# Designing a minibinder for a bacterial ACT domain-containing protein

The target is an ACT domain-containing protein from bacteria.

Target sequence: MSKEYLVVTAVGPDKVSTVEIIADVATGHQANIEESRMARLGGEFAVIMMLSIPDEKLQPLSEALQFLQEKGLTITAKRTDLSRADEFRGYIPYEIKVLGADHEGIVYKVSRYLAAEGINVEEMETRVTPAPNTGTPLFSMWAMVQAPPKRTLSQLRRKLADLGETIDVDIEVKLPQS

Starting binder sequence: MSDEEILKRAREFIKKFKSMSEEEREKKLEEGDPRELYGAFYYEETKDEELAIKQYIKQLKAGN

Predicted structure:
Amino acid sequence: MSKEYLVVTAVGPDKVSTVEIIADVATGHQANIEESRMARLGGEFAVIMMLSIPDEKLQPLSEALQFLQEKGLTITAKRTDLSRADEFRGYIPYEIKVLGADHEGIVYKVSRYLAAEGINVEEMETRVTPAPNTGTPLFSMWAMVQAPPKRTLSQLRRKLADLGETIDVDIEVKLPQS
Amino acid sequence: MSDEEILKRAREFIKKFKSMSEEEREKKLEEGDPRELYGAFYYEETKDEELAIKQYIKQLKAGN
């Protein structure tokens, strides 16, 4: 029959078997994991998955996933459709790297600029680490983005360099390595 | 567009870009169509024609 798509999130204590448990439940309902991303931060585990599943199995799967909350996981599941996946067709992938002394508002100001330019953030990682010599908190950010084809890479580099100067960080726009 | 047509398009574009003068390339990178220039930026930064073609093919398949 028709396939449905489900986006599932799970958050909970970092345990070795968490991904396996979710995958097992999905397989038991004839679901296929189409894409997933996972992160561990501060002793917590989080995963986001997109599943494809026969329409008639959607409700039983949702119920089975909710049962996993008895194992200490916070679970959400939301139906989605693939029309939004085409939203960024023709967009150009870039990597953005930000580095500088940590201060309030860096992520917000960079994200605000990206949003104003219509640039979609596909993935993002940030980290604060002490500087080797001084111990000063250093902020670093890496993002994979999809940019609309309205500015060349040269133009985008200049715009983001100007932003970096304003907020006192270095911003580099790079071509993806892979 | 077929895979063969995409490959031909990518090779022809990168070969043409490579044959431009430095001044012509700089102007093209600044003012050209960002989608068409994806491979050109790879070539300009690496001088690796095959990498540039590979990346342009990848972008054409993903976005056009």
């Amino acid at each position: 029959m028709s396939k449905e798509y489900l986006v599932v999130t799970a958050v909970g204590p970092d345990k070795v078997s968490t991904v396996e448990i979710i995958a097992d439940v999905a397989t038991g309902h004839q679901a296929n994991i189409e894409e997933s991303r996972m992160a561990r931060l501060g002793g917590e585990f989080a995963v986001i998955m997109m599943l494809s599943i026969p329409d008639e199995k959607l409700q039983p799967l949702s119920e089975a996933l909710q049962f996993l909350q008895e194992k200490g996981l916070t679970i959400t599941a939301k139906r989605t459709d693939l029309s939004r996946a085409d939203e960024f067709r023709g967009y150009i992938p870039y990597e953005i790297k930000v580095l500088g002394a940590d201060h309030e508002g860096i992520v917000y100001k960079v994200s605000r600029y990206l949003a104003a330019e219509g640039i979609n953030v596909e993935e993002m990682e940030t980290r604060v680490t002490p500087a080797p010599n001084t111990g000063t908190p250093l902020f670093s950010m890496w993002a994979m983005v999809q940019a609309p084809p309205k500015r060349t890479l040269s133009q985008l580099r200049r715009k983001l360099a100007d932003l970096g100067e304003t907020i006192d960080v270095d911003i580099e726009v790079k071509l993806p390595q892979s | 567009m077929s895979d063969e047509e995409i490959l031909k398009r990518a090779r022809e574009f990168i070969k043409k870009f490579k044959s431009m003068s430095e001044e012509e390339r700089e102007k093209k990178l600044e003012e050209g169509d960002p989608r068409e220039l994806y491979g050109a930026f790879y070539y300009e930064e690496t001088k690796d024609e095959e990498l540039a073609i590979k990346q342009y093919i990848k972008q054409l398949k993903a976005g056009n």

All structures and binding effects here are predicted by computation, not measured in a laboratory.

## Trial 1

The starting design is the first parent, meaning the best binder so far. In its third helix, F41 rests against target L153 and L175, while Y42 touches L175 and hydrogen-bonds to the backbone of target P176. Is the F41→I, Y42→F variant predicted to be a stronger binder?

Result: No, it is predicted to be far weaker, and the parent stays. The variant cannot be placed reliably on the target. Removing the Y42 hydroxyl may cost the bond to P176, but either mutation could be responsible.

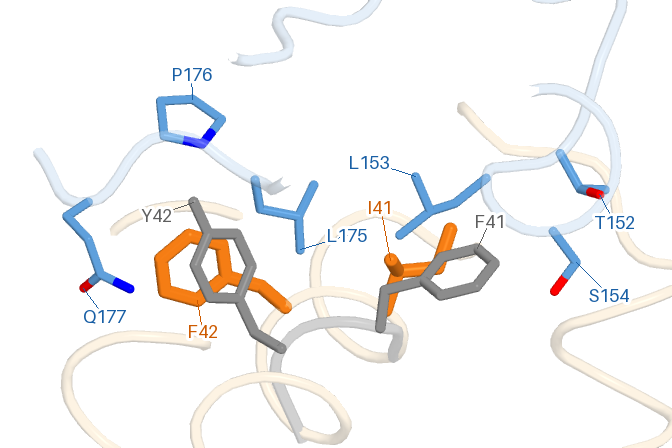
F41→I and Y42→F near target L153, L175 and P176, with old side chains gray, new ones orange and target residues blue. Dashes in these pictures mark polar contacts in a single prediction; the text goes by what most predictions agree on, which may be fewer bonds.

## Trial 2

Binder R11, in the first helix, has no lasting target contact, and the terminal N64 only grazes target R89. Does R11→K with N64→Q improve predicted binding?

Result: Yes, and this variant becomes the parent. The backbone of Q64 hydrogen-bonds to R89, and binder F41 gains contact with target S154. K11 makes no lasting contact either, so a better anchored tail is a plausible explanation, though neither mutation is tested alone.

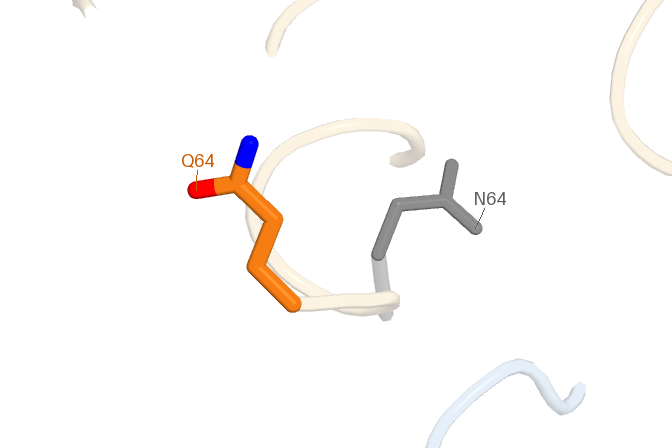
N64→Q, with no target residue close enough to be drawn.

## Trial 3

Early in the third helix, binder P34 lies against target P149, R151 and T152, and R35 against target G90, I92 and P149. P34→E with R35→P: keep or toss, judging by predicted binding?

Result: Toss; predicted binding worsens greatly, and no dependable complex emerges. Proline suits the start of a helix, but moving it one position inward may distort the backbone, while glutamate puts a charge where a compact ring sat.

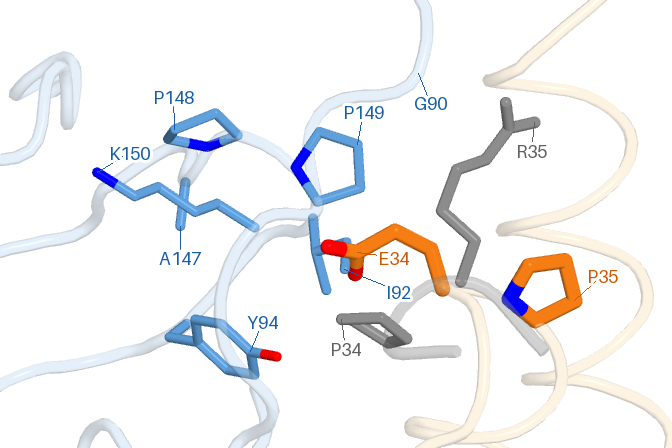
P34→E and R35→P overlaid on the parent's pose, near target I92, P149 and K150.

## Trial 4

Binder E30, in the second helix, forms a salt bridge with target R158, and its backbone hydrogen-bonds to target T152 and Q155. Is the E30→L variant expected to bind more strongly?

Result: No, it is expected to bind far more weakly, so E30 stays. Its position on the target becomes uncertain. Leucine cannot pair with R158, which suggests that this polar patch needs a negative charge.

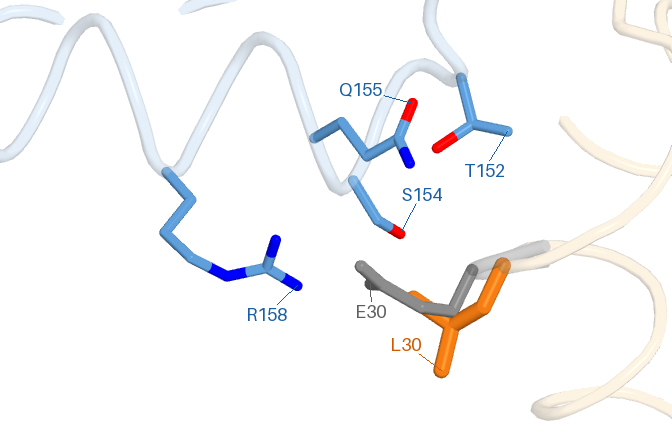
E30→L beside target T152, S154, Q155 and R158.

## Trial 5

The ring of binder F41 sits against target T152, L153, S154 and L175. Does F41→D improve modelled binding?

Result: Yes, by a large margin, making this the new parent. D41 still touches L153 and L175. Binder E30 gains a hydrogen bond to S154 and binder E45 gains contact with L175, while binder R35 leaves target I92. Aspartate is a surprising partner for leucines, and it forms no salt bridge. Removing the bulky ring may let neighboring residues settle closer, but the contacts do not fully explain the gain.

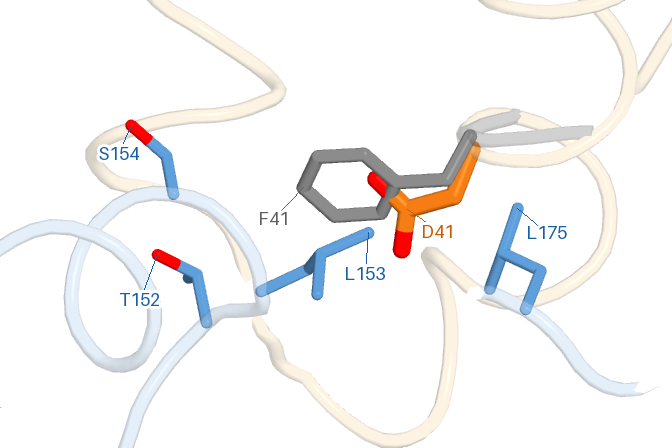
F41→D beside target T152, L153, S154 and L175.

## Trial 6

Binder P34 now nestles against the target loop from P149 to T152. Binder Y42 still touches target L175 and bonds to the P176 backbone. P34→E with Y42→F: do the predictions say keep or toss?

Result: Toss; predicted binding is much worse, with no trustworthy binding arrangement. Losing the proline's fit or the tyrosine's hydroxyl could each matter. Both mutations have appeared before, but always in pairs, so their effects remain entangled.

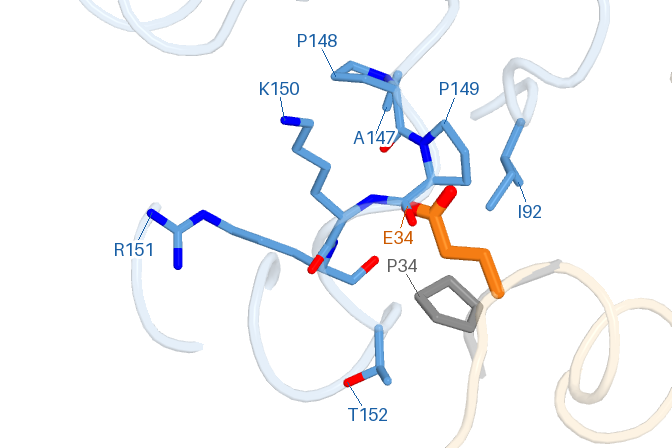
P34→E overlaid on the parent's pose, near target P149, K150, R151 and T152.

## Trial 7

Next to binder P34 and its contacts with target P149 through T152, binder R35 touches only P149. Is the P34→I, R35→W variant a stronger binder in the model?

Result: No, it is modelled as far weaker and is dropped. It has no well-defined place on the target. Both replacements are hydrophobic, but a branched side chain beside a large ring may be too bulky for this loop.

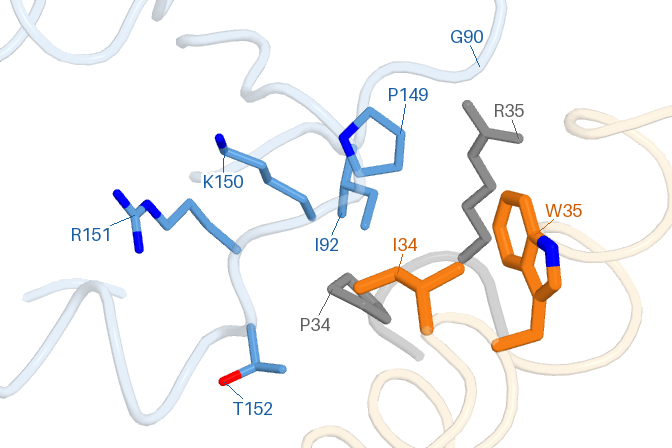
P34→I and R35→W near target I92 and the loop from P149 to T152.

## Trial 8

Binder R35 leans on target P149, and binder Y42 engages target L175 and P176. Does R35→K with Y42→H improve predicted binding?

Result: No, it makes predicted binding much worse, and the parent stands. The complex is again uncertain. Lysine preserves the positive charge, so suspicion falls more on histidine, which may be too short to reach the P176 backbone. The pair cannot establish that.

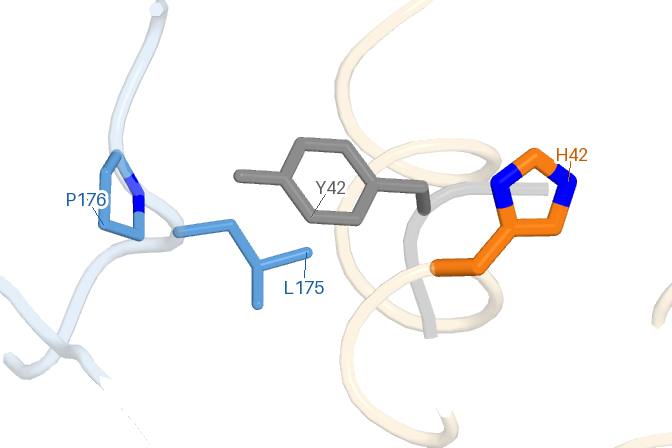
Y42→H overlaid on the parent's pose, beside target L175 and P176.

## Trial 9

This trial changes only binder P34, which lies along target P149, K150, R151 and T152. P34→H: keep or toss, on computed binding?

Result: Toss; computed binding worsens. H34 touches target I92, K150 and T152 and hydrogen-bonds to the backbones of P149 and K150. Binder G32 gains a bond to target Q155, and binder D33 and R35 reach K150. However, binder E30 loses its bonds to T152 and target S154, and binder L37 leaves T152. The larger residue seems to shift the binder, trading established contacts for less useful ones.

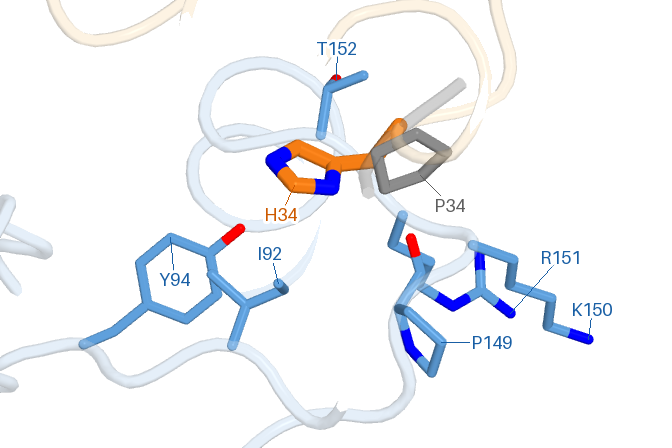
P34→H among target I92, Y94 and the loop from P149 to T152.

## Trial 10

Binder E30 bonds to target T152, S154 and Q155 and pairs with R158. Binder R35 touches target P149, and binder D41 touches target L153 and L175. Is the E30→D, R35→N, D41→E variant predicted to bind more tightly?

Result: No, it is predicted to be much weaker and is set aside. D30 keeps the salt bridge and backbone bonds but loses S154. N35 still touches P149, and E41 retains both leucines while adding a hydrogen bond to the L153 backbone. These modest changes do not explain so large a drop.

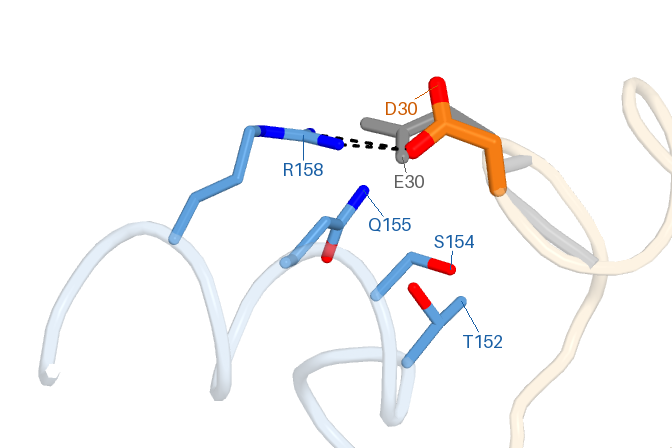
E30→D near target T152, S154, Q155 and R158.

## Trial 11

Binder K15, in the first helix, has no persistent target contact. Binder E30 engages target T152, S154, Q155 and R158, and binder L37, in the third helix, rests on T152. Do K15→R, E30→D and L37→T together improve expected binding?

Result: Yes, and all three pass into the new parent. D30 keeps every glutamate interaction, including the S154 bond. R15 has no persistent contact, T37 only brushes T152, and binder Y38 gains contact with target Y94. Shorter side chains may allow a closer fit, though no single mutation can be credited. D30 is evidently tolerated, so trial 10 probably suffers from its other mutations or their combination.

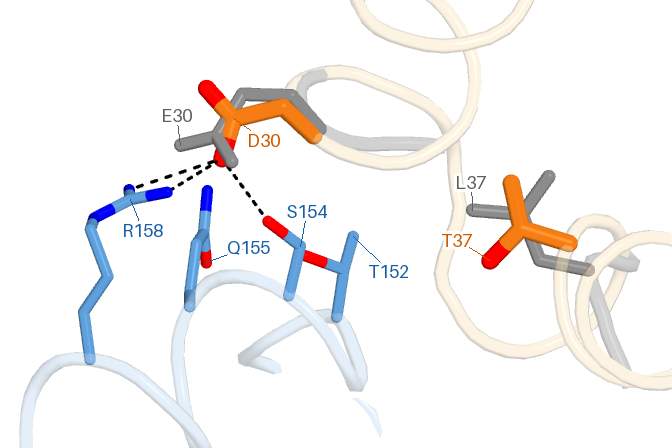
E30→D and L37→T near target T152, S154, Q155 and R158.

## Trial 12

Binder D30 pairs with target R158, hydrogen-bonds to S154, and uses its backbone to hold T152 and Q155. D30→Q: keep or toss, as far as predicted binding goes?

Result: Toss; predicted binding worsens. Q30 retains the backbone bonds but loses both the salt bridge and the S154 bond. Together with the leucine in trial 4, this suggests that polarity helps here but cannot replace a negative charge.

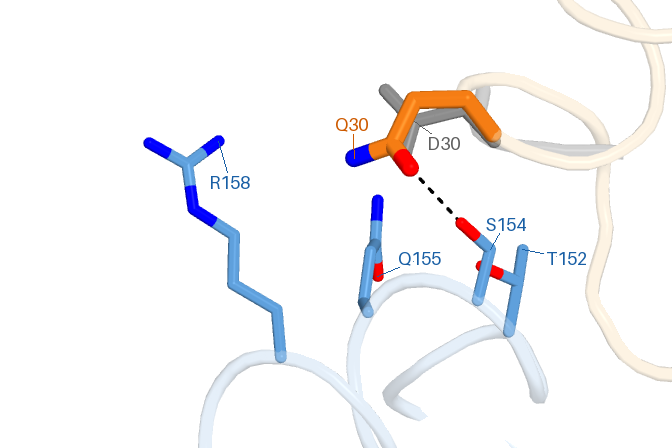
D30→Q facing target T152, S154, Q155 and R158.

## Trial 13

Binder D41 touches target L153 and L175. One helical turn along, binder E45 touches L175 and forms a salt bridge with target R157. Is the D41→A, E45→I variant expected to be a stronger binder?

Result: No, it is expected to be far weaker, and both acids stay. No reliable complex is found. Losing the R157 salt bridge is a likely cost, although alanine may also leave too little side chain at position 41.

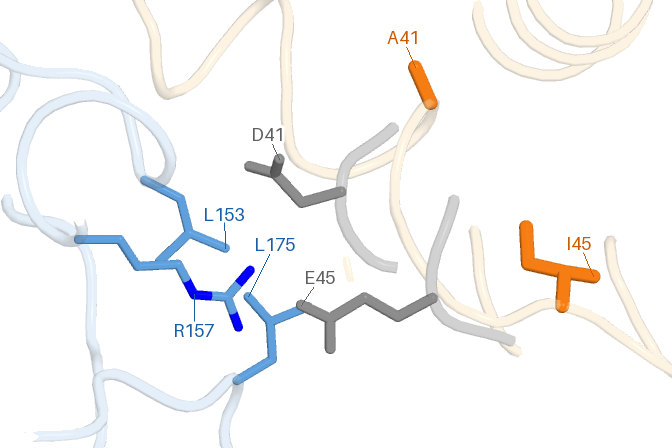
D41→A and E45→I overlaid on the parent's pose, near target L153, R157 and L175.

## Trial 14

Binder E45 engages target R157 and L175. At the binder's end, G63 skims target R89 and G90, and the Q64 backbone bonds to R89. Does combining E45→D, G63→V and Q64→N improve modelled binding?

Result: No, it makes modelled binding worse, so the parent is retained. D45 keeps the salt bridge and L175 contact, and the V63 backbone takes over the R89 bond as N64 slips away. Binder Y38 loses its bond to the target P93 backbone and its contact with Y94, while binder Q59 leaves target I92. The altered tail may unsettle this side of the interface, but the shorter acid could also contribute.

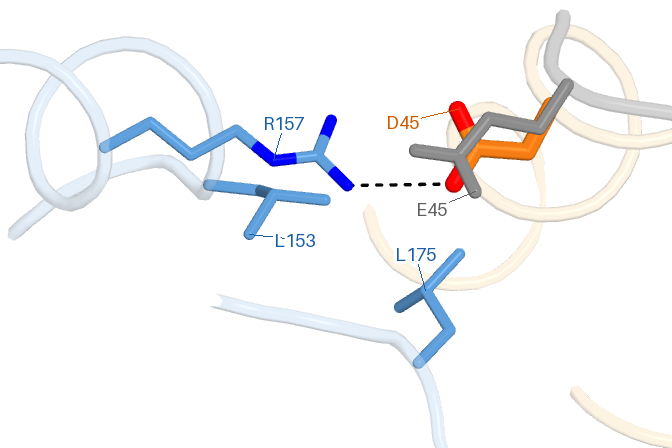
E45→D beside target L153, R157 and L175.

## Trial 15

The backbone of binder L29, in the second helix, hydrogen-bonds to target T152, which binder T37 lightly touches. L29→N with T37→N: keep or toss, by predicted binding?

Result: Toss; predicted binding worsens sharply. Both asparagines preserve the old contacts, and binder R35 regains target I92. Yet binder D30 loses its bonds to T152 and target S154, and binder Y38 loses target Y94. Asparagine is a poor helix former and may disturb the helices that position these residues.

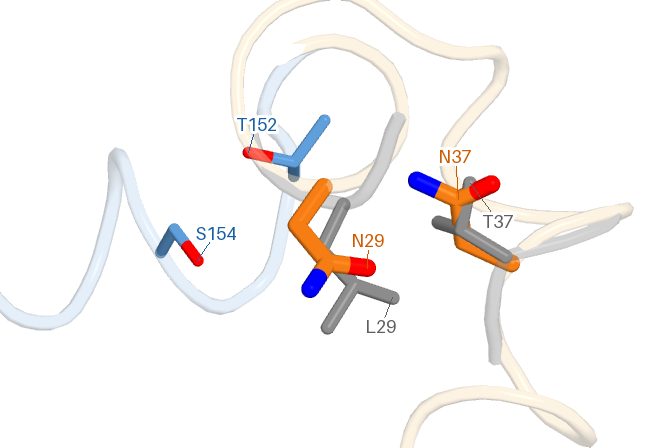
L29→N and T37→N near target T152 and S154.

## What the predictions favor

The best design comes from trial 11 and is predicted to bind far better than the start, with a confidently modelled interface. It carries R11→K, K15→R, E30→D, L37→T, F41→D and N64→Q.

Final binder sequence: MSDEEILKRAKEFIRKFKSMSEEEREKKLDEGDPRETYGADYYEETKDEELAIKQYIKQLKAGQ

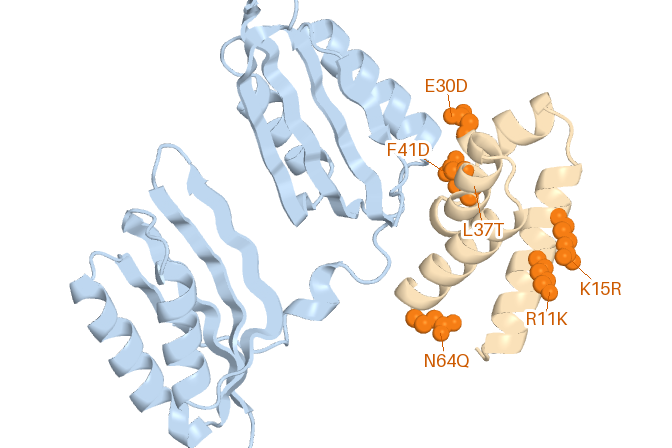
The final complex, with the target pale blue, the binder pale orange and side chains that differ from the start as orange spheres.

The predictions favor an acid at binder position 30, facing target R158 and S154, with the backbone of positions 29 and 30 holding T152. A second acid, E45, pairs with target R157. At binder position 41, aspartate is strongly preferred to phenylalanine despite the neighboring target leucines.

Compact P34 suits the target loop from P149 to T152, with binder R35 alongside. Binder Y38, never mutated, spans target I92, P93, Y94 and L175, while binder Y42 offers a ring to L175 and a hydrogen bond to P176. Binder Q59 bonds to the backbone of target G90 and Y91, and the Q64 backbone holds R89.

The predictions argue against neutral residues at binder position 30 and against replacing P34. They also discourage changing L29, R35, Y42 or E45, although those positions are only tested in combinations. Extra contacts deserve caution when they come at the expense of the bonds around position 30.